Antibody substitutions against a gamma-butyrobetaine hydroxylase-like domain

A tryptophan on a helix stood out in a binding site otherwise built from strands and loops. It belonged to the target, a bacterial gamma-butyrobetaine hydroxylase-like N-terminal domain-containing protein. Nothing here was measured: all structures and binding effects were predicted by computation.

Target sequence: MTATTPWPTELRLAKDRRTLTVSFEGGESHVLSAEYLRVTSPSAEVQGHSPAERKTVPGKSAVQILAVEPVGNYAVRLSFDDMHSSGIYGWDYLAKLGRERDRIWGEYLAELEAKGLSREPRR

Starting antibody Fv: VH: QLQLQESGPGLVKPSETLTLTCTVSGGSISNSGQRWVWIRQPPGKGLEWIGHIFSSGNTIYNPSLKSRVTVSVDTSKNQFSLKLNSVAATDTALYYCARYTLIFSDYYSTIWGQGTLVTVSS VL: QSALTQPASVSGSPGQSITISCTGTSSDILKKSYVSWYQQHPGKAPELMIYKDSKRPSGVSDRFSGSKSGNTASLTISGLQAEDEADYYCSSFPLFRPSVFGGGTKLTVL

Structure prediction before any mutation:
């Protein structure tokens, strides 16, 4: 990896556990919702083993982050209150999620609509 | 209230291994978002960061000590430990354990132990 | 040698202001990470005075202020008091890279 991805300077979980702010060297900062992080999880459960296997994950509008654990010096594991804890988010990926938030979120919403799915959790 | 207490030998012979333990009370070492830190201060000199460990087991060490240092966590005893191999007189120092938080908007919990003096002498 | 350079000593009279500097030996160390400042009285563990370059923990007097410009951080103590006589350390504790303390500065209140 070249020097195009800065190192994180801060990881801040909001008191309600519904947003994670990731700040990088140079001042770049992204506020990432727990829902957004959950539905874009890099885990095989969500991404599969190829792009064609990626799942559209519904029903996560109320999800909360329970834990943020470092993995090496290049990533964090996020654990969510829906028992999902297999996603390991590298700094490159977190930066991508922040920089491309509107495009990625828009694609997710379009996928939900196309499949007749909802962001709202079942009771 | 979270408290940290160092324990271990006060005297270690040259070439032997120094082992120190930090006991955590009033909180859990297993909580995520924490760094468990070892720092030392030779008599009359400045502070030197040795290394730290996350509850996940991941470690980061001072490059100048990396070949001789191991930090580990024992969650069953709520402790973390420092092992420093092949000690010399220059390893004589006051050793501190500390807890630094990783998460939250305020950087509000840097808790230090009282320190324990370790002398390396024959 | 420490990657953070501090003057060995500074002095001031009661009521005056003093500033302690902390400069990265590499030109971008402090541009890339937050600086903290610690106060250490003899025989005691260090105490956090400033974090995230300029923020004070609860209970730290507003006579203590921190700033950073480029690769140099500063701790300023206004209204010097005899109790401020101590050693002061800057530090850089990056999240996922090796941490470092400056060499320390002895403050004498004359």
């Amino acid at each position: 990896m070249t020097a195009t991805t800065p190192w994180p300077t801060e990881l801040r979980l909001a008191k309600d556990r519904r947003t994670l702010t990731v700040s990088f060297e140079g001042g770049e900062s992204h506020v990432l919702s727990a829902e957004y992080l959950r539905v874009t999880s890099p885990s095989a459960e969500v991404q599969g083993h190829s792009p064609a296997e990626r799942k559209t994950v519904p029903g996560k509008s109320a999800v909360q982050i329970l834990a943020v654990e470092p993995v090496g010096n290049y990533a964090v594991r996020l654990s969510f209150d829906d028992m999902h804890s297999s996603g390991i988010y590298g700094w490159d990926y977190l930066a991508k999620l922040g920089r491309e938030r509107d495009r990625i979120w828009g694609e997710y919403l379009a996928e939900l609509e196309a499949k007749g799915l909802s962001r709202e959790p079942r009771r | 209230q979270l408290q940290l207490q160092e324990s271990g030998p006060g005297l270690v012979k040259p070439s032997e291994t120094l082992t120190l333990t930090c006991t955590v009370s009033g909180g859990s070492i297993s909580n995520s978002g924490q760094r468990w830190v070892w720092i030392r201060q030779p008599p009359g000199k400045g502070l030197e960061w040795i290394g730290h460990i996350f509850s996940s087991g991941n470690t980061i060490y001072n490059p100048s000590l990396k070949s001789r240092v191991t930090v580990s966590v024992d969650t069953s005893k709520n402790q973390f430990s420092l092992k420093l191999n092949s000690v010399a007189a220059t390893d004589t120092a006051l050793y501190y354990c500390a807890r630094y938080t990783l998460i939250f908007s305020d950087y509000y919990s840097t808790i230090w132990g009282q320190g324990t003096l370790v002398t390396v002498s024959s | 040698q420490s990657a953070l350079t501090q003057p060995a000593s500074v002095s001031g009279s009661p009521g005056q202001s003093i500033t302690i500097s902390c400069t990265g030996t590499s030109s971008d160390i402090l541009k890339k990470s937050y600086v903290s400042w610690y106060q250490q009285h003899p025989g005691k563990a260090p105490e956090l005075m400033i974090y995230k370059d300029s923020k004070r923990p609860s209970g730290v007097s507003d006579r203590f202020s921190g700033s950073k410009s480029g690769n140099t951080a500063s701790l300023t103590i206004s209204g010097l008091q005899a109790e401020d006589e101590a050693d002061y350390y800057c530090s850089s504790f990056p999240l996922f890279r090796p941490s470092v303390f400056g060499g320390g500065t002895k403050l004498t209140v004359l």

Numbering runs sequentially along each chain, not by an antibody scheme. Binder residues are marked VH or VL, and unmarked residues are the target's. At the start, VL F96 lay against that tryptophan, W91, and against P8, L11, P70 and N73, while VH F54 and VH L102 also met P70. Each candidate was made from the template, meaning the best design up to that point.

The first candidate, VH G33A, added a methyl group to a CDR-H1 glycine that only grazed target V68. The thing to know about this substitution is that it weakened the predicted interaction. No reliable pose emerged, so the cause was uncertain, though the loop may have needed glycine's small size or backbone freedom. The glycine stayed.

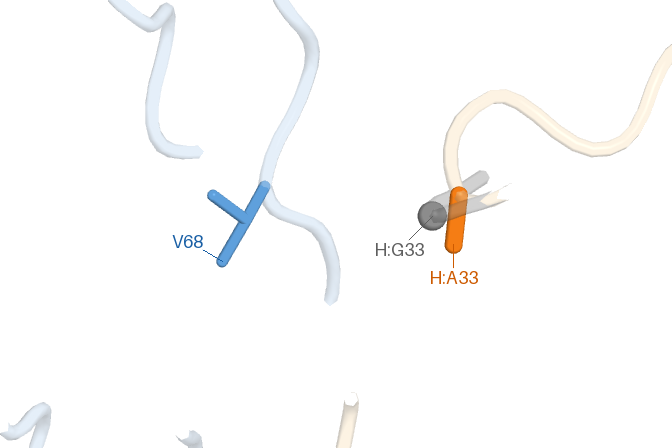
VH G33A beside target V68, with the old side chain gray, the new one orange and the target's residues blue. These views use one predicted model apiece and draw its polar contacts as dashes; the text goes by what most predictions agree on, which may be fewer bonds.

The next candidate paired VH N58L with VL R97I. The asparagine had rested on target G72 and hydrogen-bonded to its backbone, while the arginine had lain against W7 and formed a salt bridge with E25. Compared with the template, the pair was predicted to reduce affinity greatly. The complex could not be modeled with confidence. Neither aliphatic replacement could supply those polar bonds, a plausible cause, but their effects were inseparable. Both were dropped.

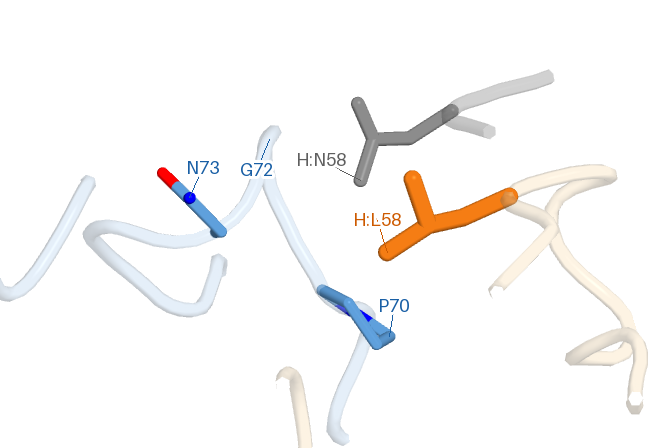
VH N58L with target P70, G72 and N73.

VL L95F changed a CDR-L3 leucine that sat against target P8, T9 and E10. This variant's affinity was estimated to be far lower than the template's, and the leucine was kept. There was no dependable pose to inspect, but a rigid ring may have been too bulky so close to the target strand.

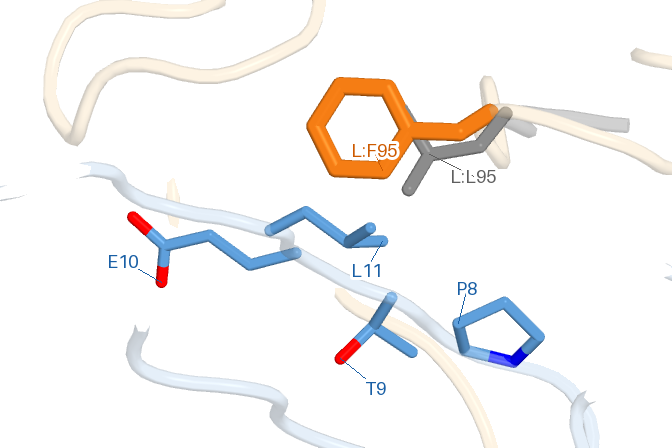
VL L95F with target P8, T9, E10 and L11.

VH Q34Y replaced a CDR-H1 glutamine that had no consistent contact with the target. When it was modeled, the complex was greatly stabilized. The tyrosine made no lasting contact either, but VH S32 gained a hydrogen bond to the V68 backbone, VH N58 gained one to N73, and VH F104 settled against E10. The ring may therefore have acted indirectly, by supporting the binding loops. This candidate became the template.

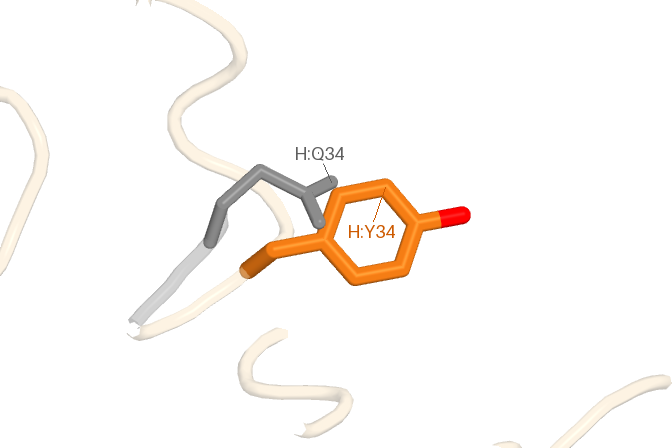
VH Q34Y, with no target residue near enough to draw.

VH I103R put a charged side chain in place of a CDR-H3 isoleucine that touched target L11 and V68. In the model, it appeared to leave the antibody much worse at binding. No trustworthy pose resulted, probably because a long, charged group was poorly suited to these hydrophobic neighbors. The isoleucine remained.

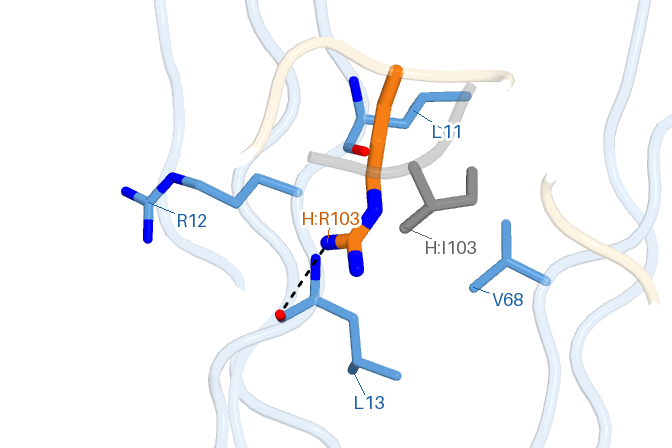
VH I103R with target L11, R12, L13 and V68.

VH S105R came together with VL R97E. The serine had made a backbone hydrogen bond to target R12, and the light-chain arginine had engaged W7 and E25. The point to take from this pair is that it sharply weakened the computed interaction. Without a credible pose, charge repulsion was only an inference: the substitutions would put a positive group near R12 and a negative one near E25. Either could have been responsible, and neither was kept.

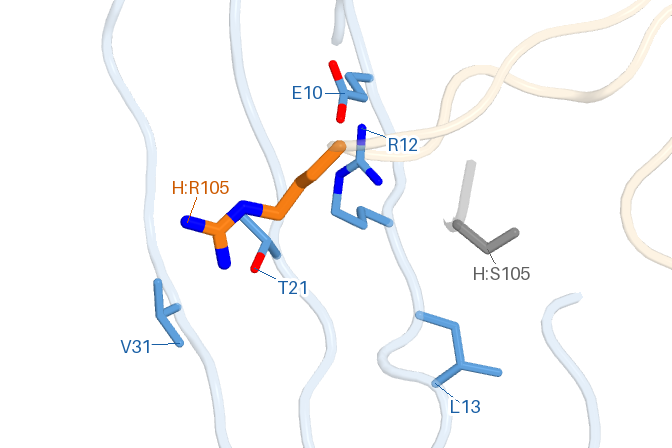
VH S105R laid onto the earlier design's pose, with target E10, R12, L13, T21 and V31.

Another candidate combined VH S32V and VL L95E. The serine had bonded to the target V68 backbone and touched E69, while the leucine in this template covered T9, E10 and L11. Relative to the template, the combination was predicted to cut affinity severely, and it was set aside. Its pose was unresolved. Valine lacks a hydroxyl and glutamate would bring like charge toward E10, so either might have contributed.

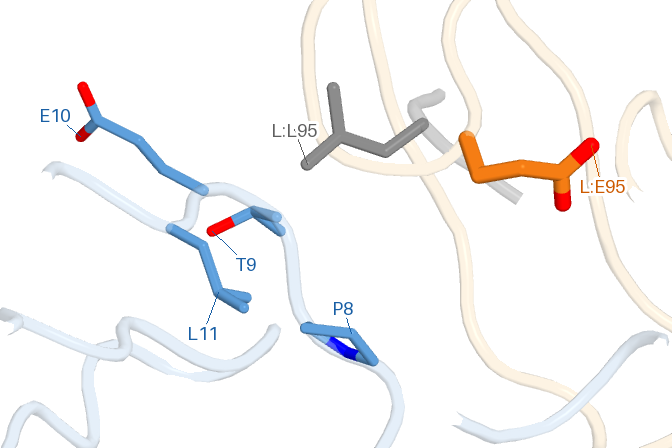
VL L95E with target P8, T9, E10 and L11.

VL K32N was then combined with VL L95F, replacing a lysine that leaned on target E25 and the leucine over T9, E10 and L11. The variant's estimated affinity fell far below that of the template, which stood. No convincing pose was found. VL L95F alone had fared similarly on the starting design and may have sufficed here, leaving the effect of VL K32N unknown.

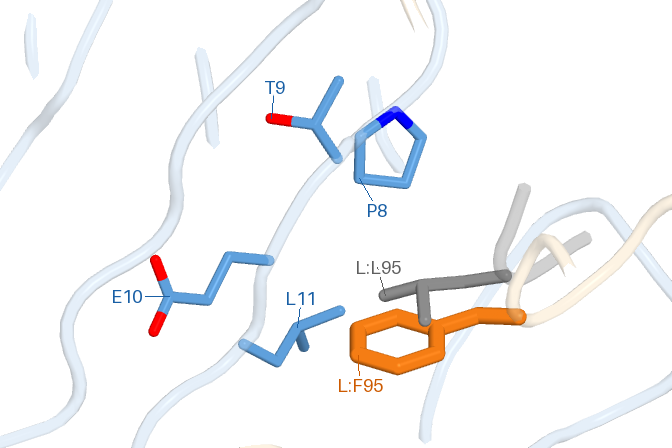
VL L95F beside target P8, T9, E10 and L11.

VH T59Y enlarged a CDR-H2 residue with no persistent target contact. On modeling, the stability of the complex was essentially unaffected. The tyrosine also stayed off the target, which probably explained the tolerance. Elsewhere, VL Y34 gained packing against E10 and VH N58 lost its bond to N73. The template did not change.

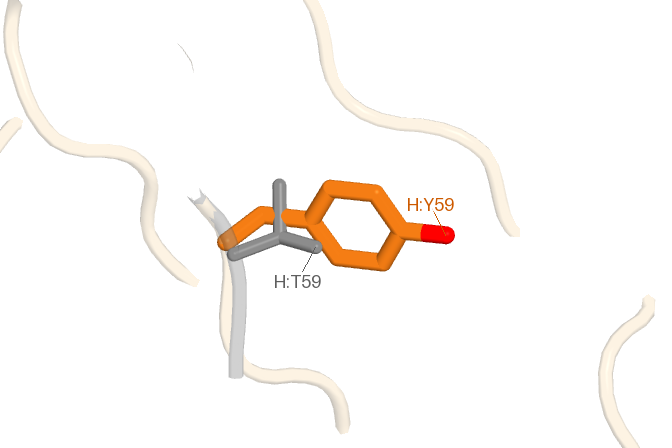
VH T59Y, with no target residue close enough to show.

VH S32D and VH F104R were introduced together. The serine had contacted target V68 and E69, while the phenylalanine had lain across E10 and R12, its backbone hydrogen-bonded to those of L11 and L13. In the model, the pair appeared to make the antibody worse at binding. The arginine preserved those contacts and added a salt bridge to E10, but sat near positive R12. The aspartate lost the V68 bond and sat near negative E69, and VL Y34 lost its bond to E10. Repulsion at either position may have outweighed the new bridge. Neither substitution went forward.

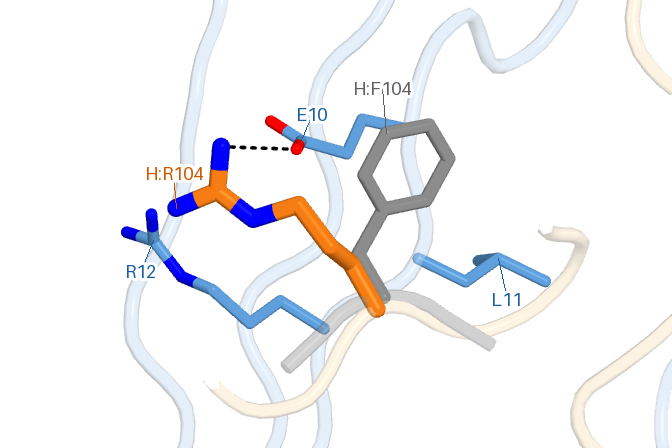
VH F104R with target E10, L11 and R12.

VH S56W replaced a CDR-H2 serine that hydrogen-bonded to the backbone of target P70. The thing to know here is that the predicted interaction became much weaker. Tryptophan did rest against P70, but VH F54 lost its contact there and VH S32 came away from V68 and E69. The large ring seemed to displace its neighbors, and the serine was retained.

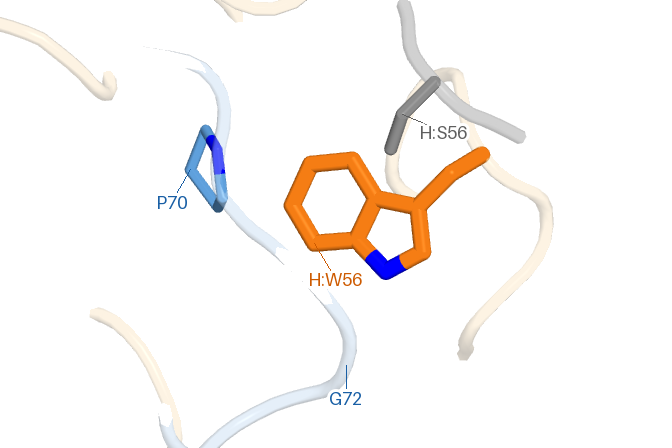
VH S56W with target P70 and G72.

VH N58Y was paired with VH Y107D. The asparagine had touched target G72 and hydrogen-bonded to its backbone and to N73, whereas the CDR-H3 tyrosine had no regular target contact. Compared with the template, the pair was predicted to enhance affinity. The new ring lay against G72 and N73, and the aspartate remained off the target. Broader packing on this loop was a plausible reason, although neither substitution was tested alone. Both entered the template.

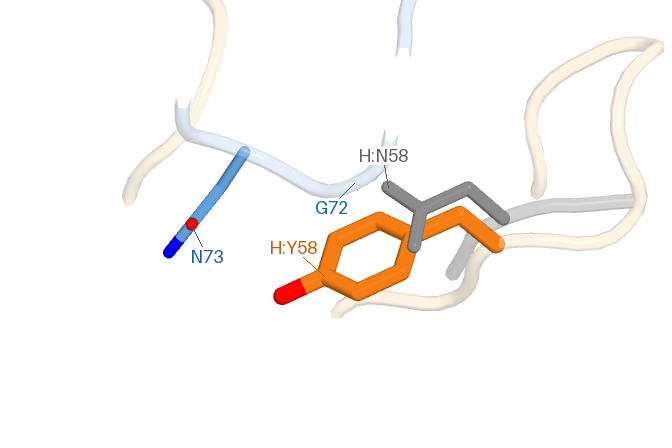
VH N58Y with target G72 and N73.

VL Y34F removed the hydroxyl from a CDR-L1 tyrosine that touched and hydrogen-bonded to target E10. The variant's affinity was estimated to be close to the template's. Phenylalanine met T9 instead, suggesting that the bond was worth little or that the new packing offset its loss. The tyrosine stayed.

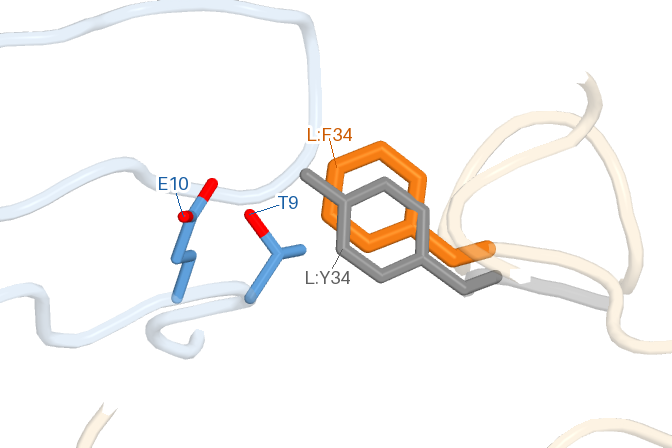
VL Y34F with target T9 and E10.

VH I103V shortened the isoleucine lying against target L11 and V68. When this was modeled, the complex was about as stable as before. Valine reached only V68. Taken with the arginine result, this suggested that hydrophobic character mattered more here than exact length. The template kept isoleucine.

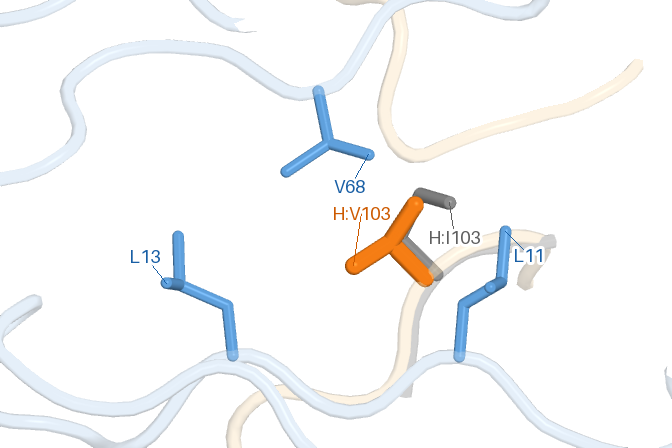
VH I103V with target L11, L13 and V68.

VH Y58F took the hydroxyl off the ring covering target G72 and N73. In the model, it appeared to leave the antibody no better or worse at binding. Phenylalanine covered the same residues, implying that the ring mattered more than its hydroxyl. Elsewhere, the backbone bond to R12 passed from VH S105 to VH D106, and VL Y34 reached T9. Tyrosine was retained.

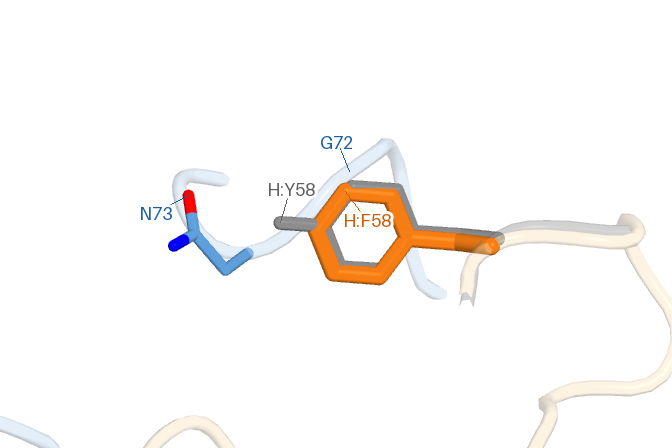
VH Y58F with target G72 and N73.

VH F104V trimmed the CDR-H3 residue that lay over target E10 and R12 and paired with the backbones of L11 and L13. What matters about this substitution is that it strengthened the predicted interaction. Valine held all those contacts. VL Y34 gained packing on T9 but lost its bond to E10, and VH S105 lost its bond to R12, so the contacts did not readily explain the gain. A beta-branched residue may have favored the extended backbone needed for strand pairing. This candidate became the template.

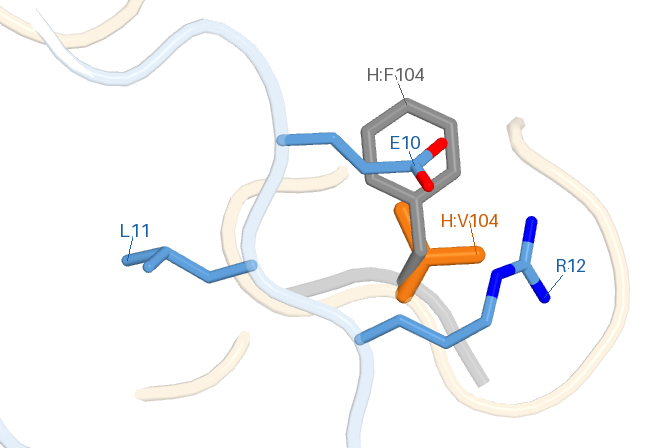
VH F104V with target E10, L11 and R12.

The best design overall carried VH Q34Y, VH N58Y, VH F104V and VH Y107D, with VL unchanged. Its interface was modeled confidently, and it was predicted to bind far better than the starting antibody.

Final sequence: VH: QLQLQESGPGLVKPSETLTLTCTVSGGSISNSGYRWVWIRQPPGKGLEWIGHIFSSGYTIYNPSLKSRVTVSVDTSKNQFSLKLNSVAATDTALYYCARYTLIVSDDYSTIWGQGTLVTVSS VL: QSALTQPASVSGSPGQSITISCTGTSSDILKKSYVSWYQQHPGKAPELMIYKDSKRPSGVSDRFSGSKSGNTASLTISGLQAEDEADYYCSSFPLFRPSVFGGGTKLTVL

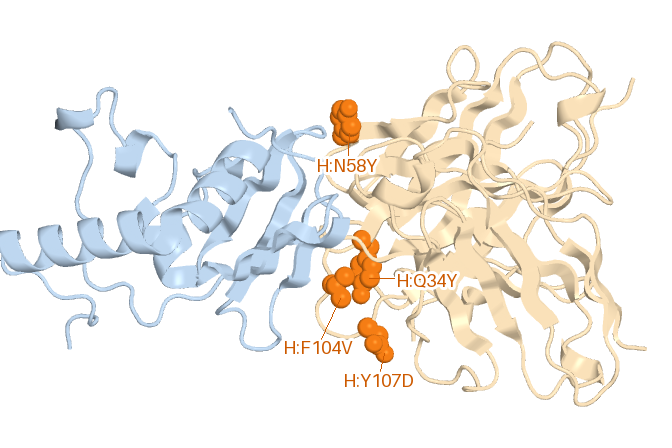
The whole final complex, with the target pale blue, the binder pale orange and side chains that differ from the start as orange spheres.

For this target, the predictions favored a CDR-H3 that paired its backbone with the strand at L11 and L13, with valine at VH 104 and isoleucine or valine at VH 103 facing V68. They favored tyrosine at VH 34, apparently as indirect support. Either tyrosine or phenylalanine served at VH 58 over G72 and N73, although that gain was seen only alongside VH Y107D. The preferred designs also kept glycine at VH 33, serines at VH 32 and VH 56, leucine at VL 95, and positive partners for the target's acids, VL R97 for E25 and VL K52 for E10. VL F96, VH F54 and VH L102 supplied hydrophobic packing around P70 but, like VL K52, were never varied.

The predictions argued against added bulk at VH 33, large rings at VH 56 or VL 95, and arginine at VH 103. Less directly, since the evidence came from paired substitutions, they discouraged giving up the salt bridge to E25 or placing like charges beside target E10, R12, E25 or E69.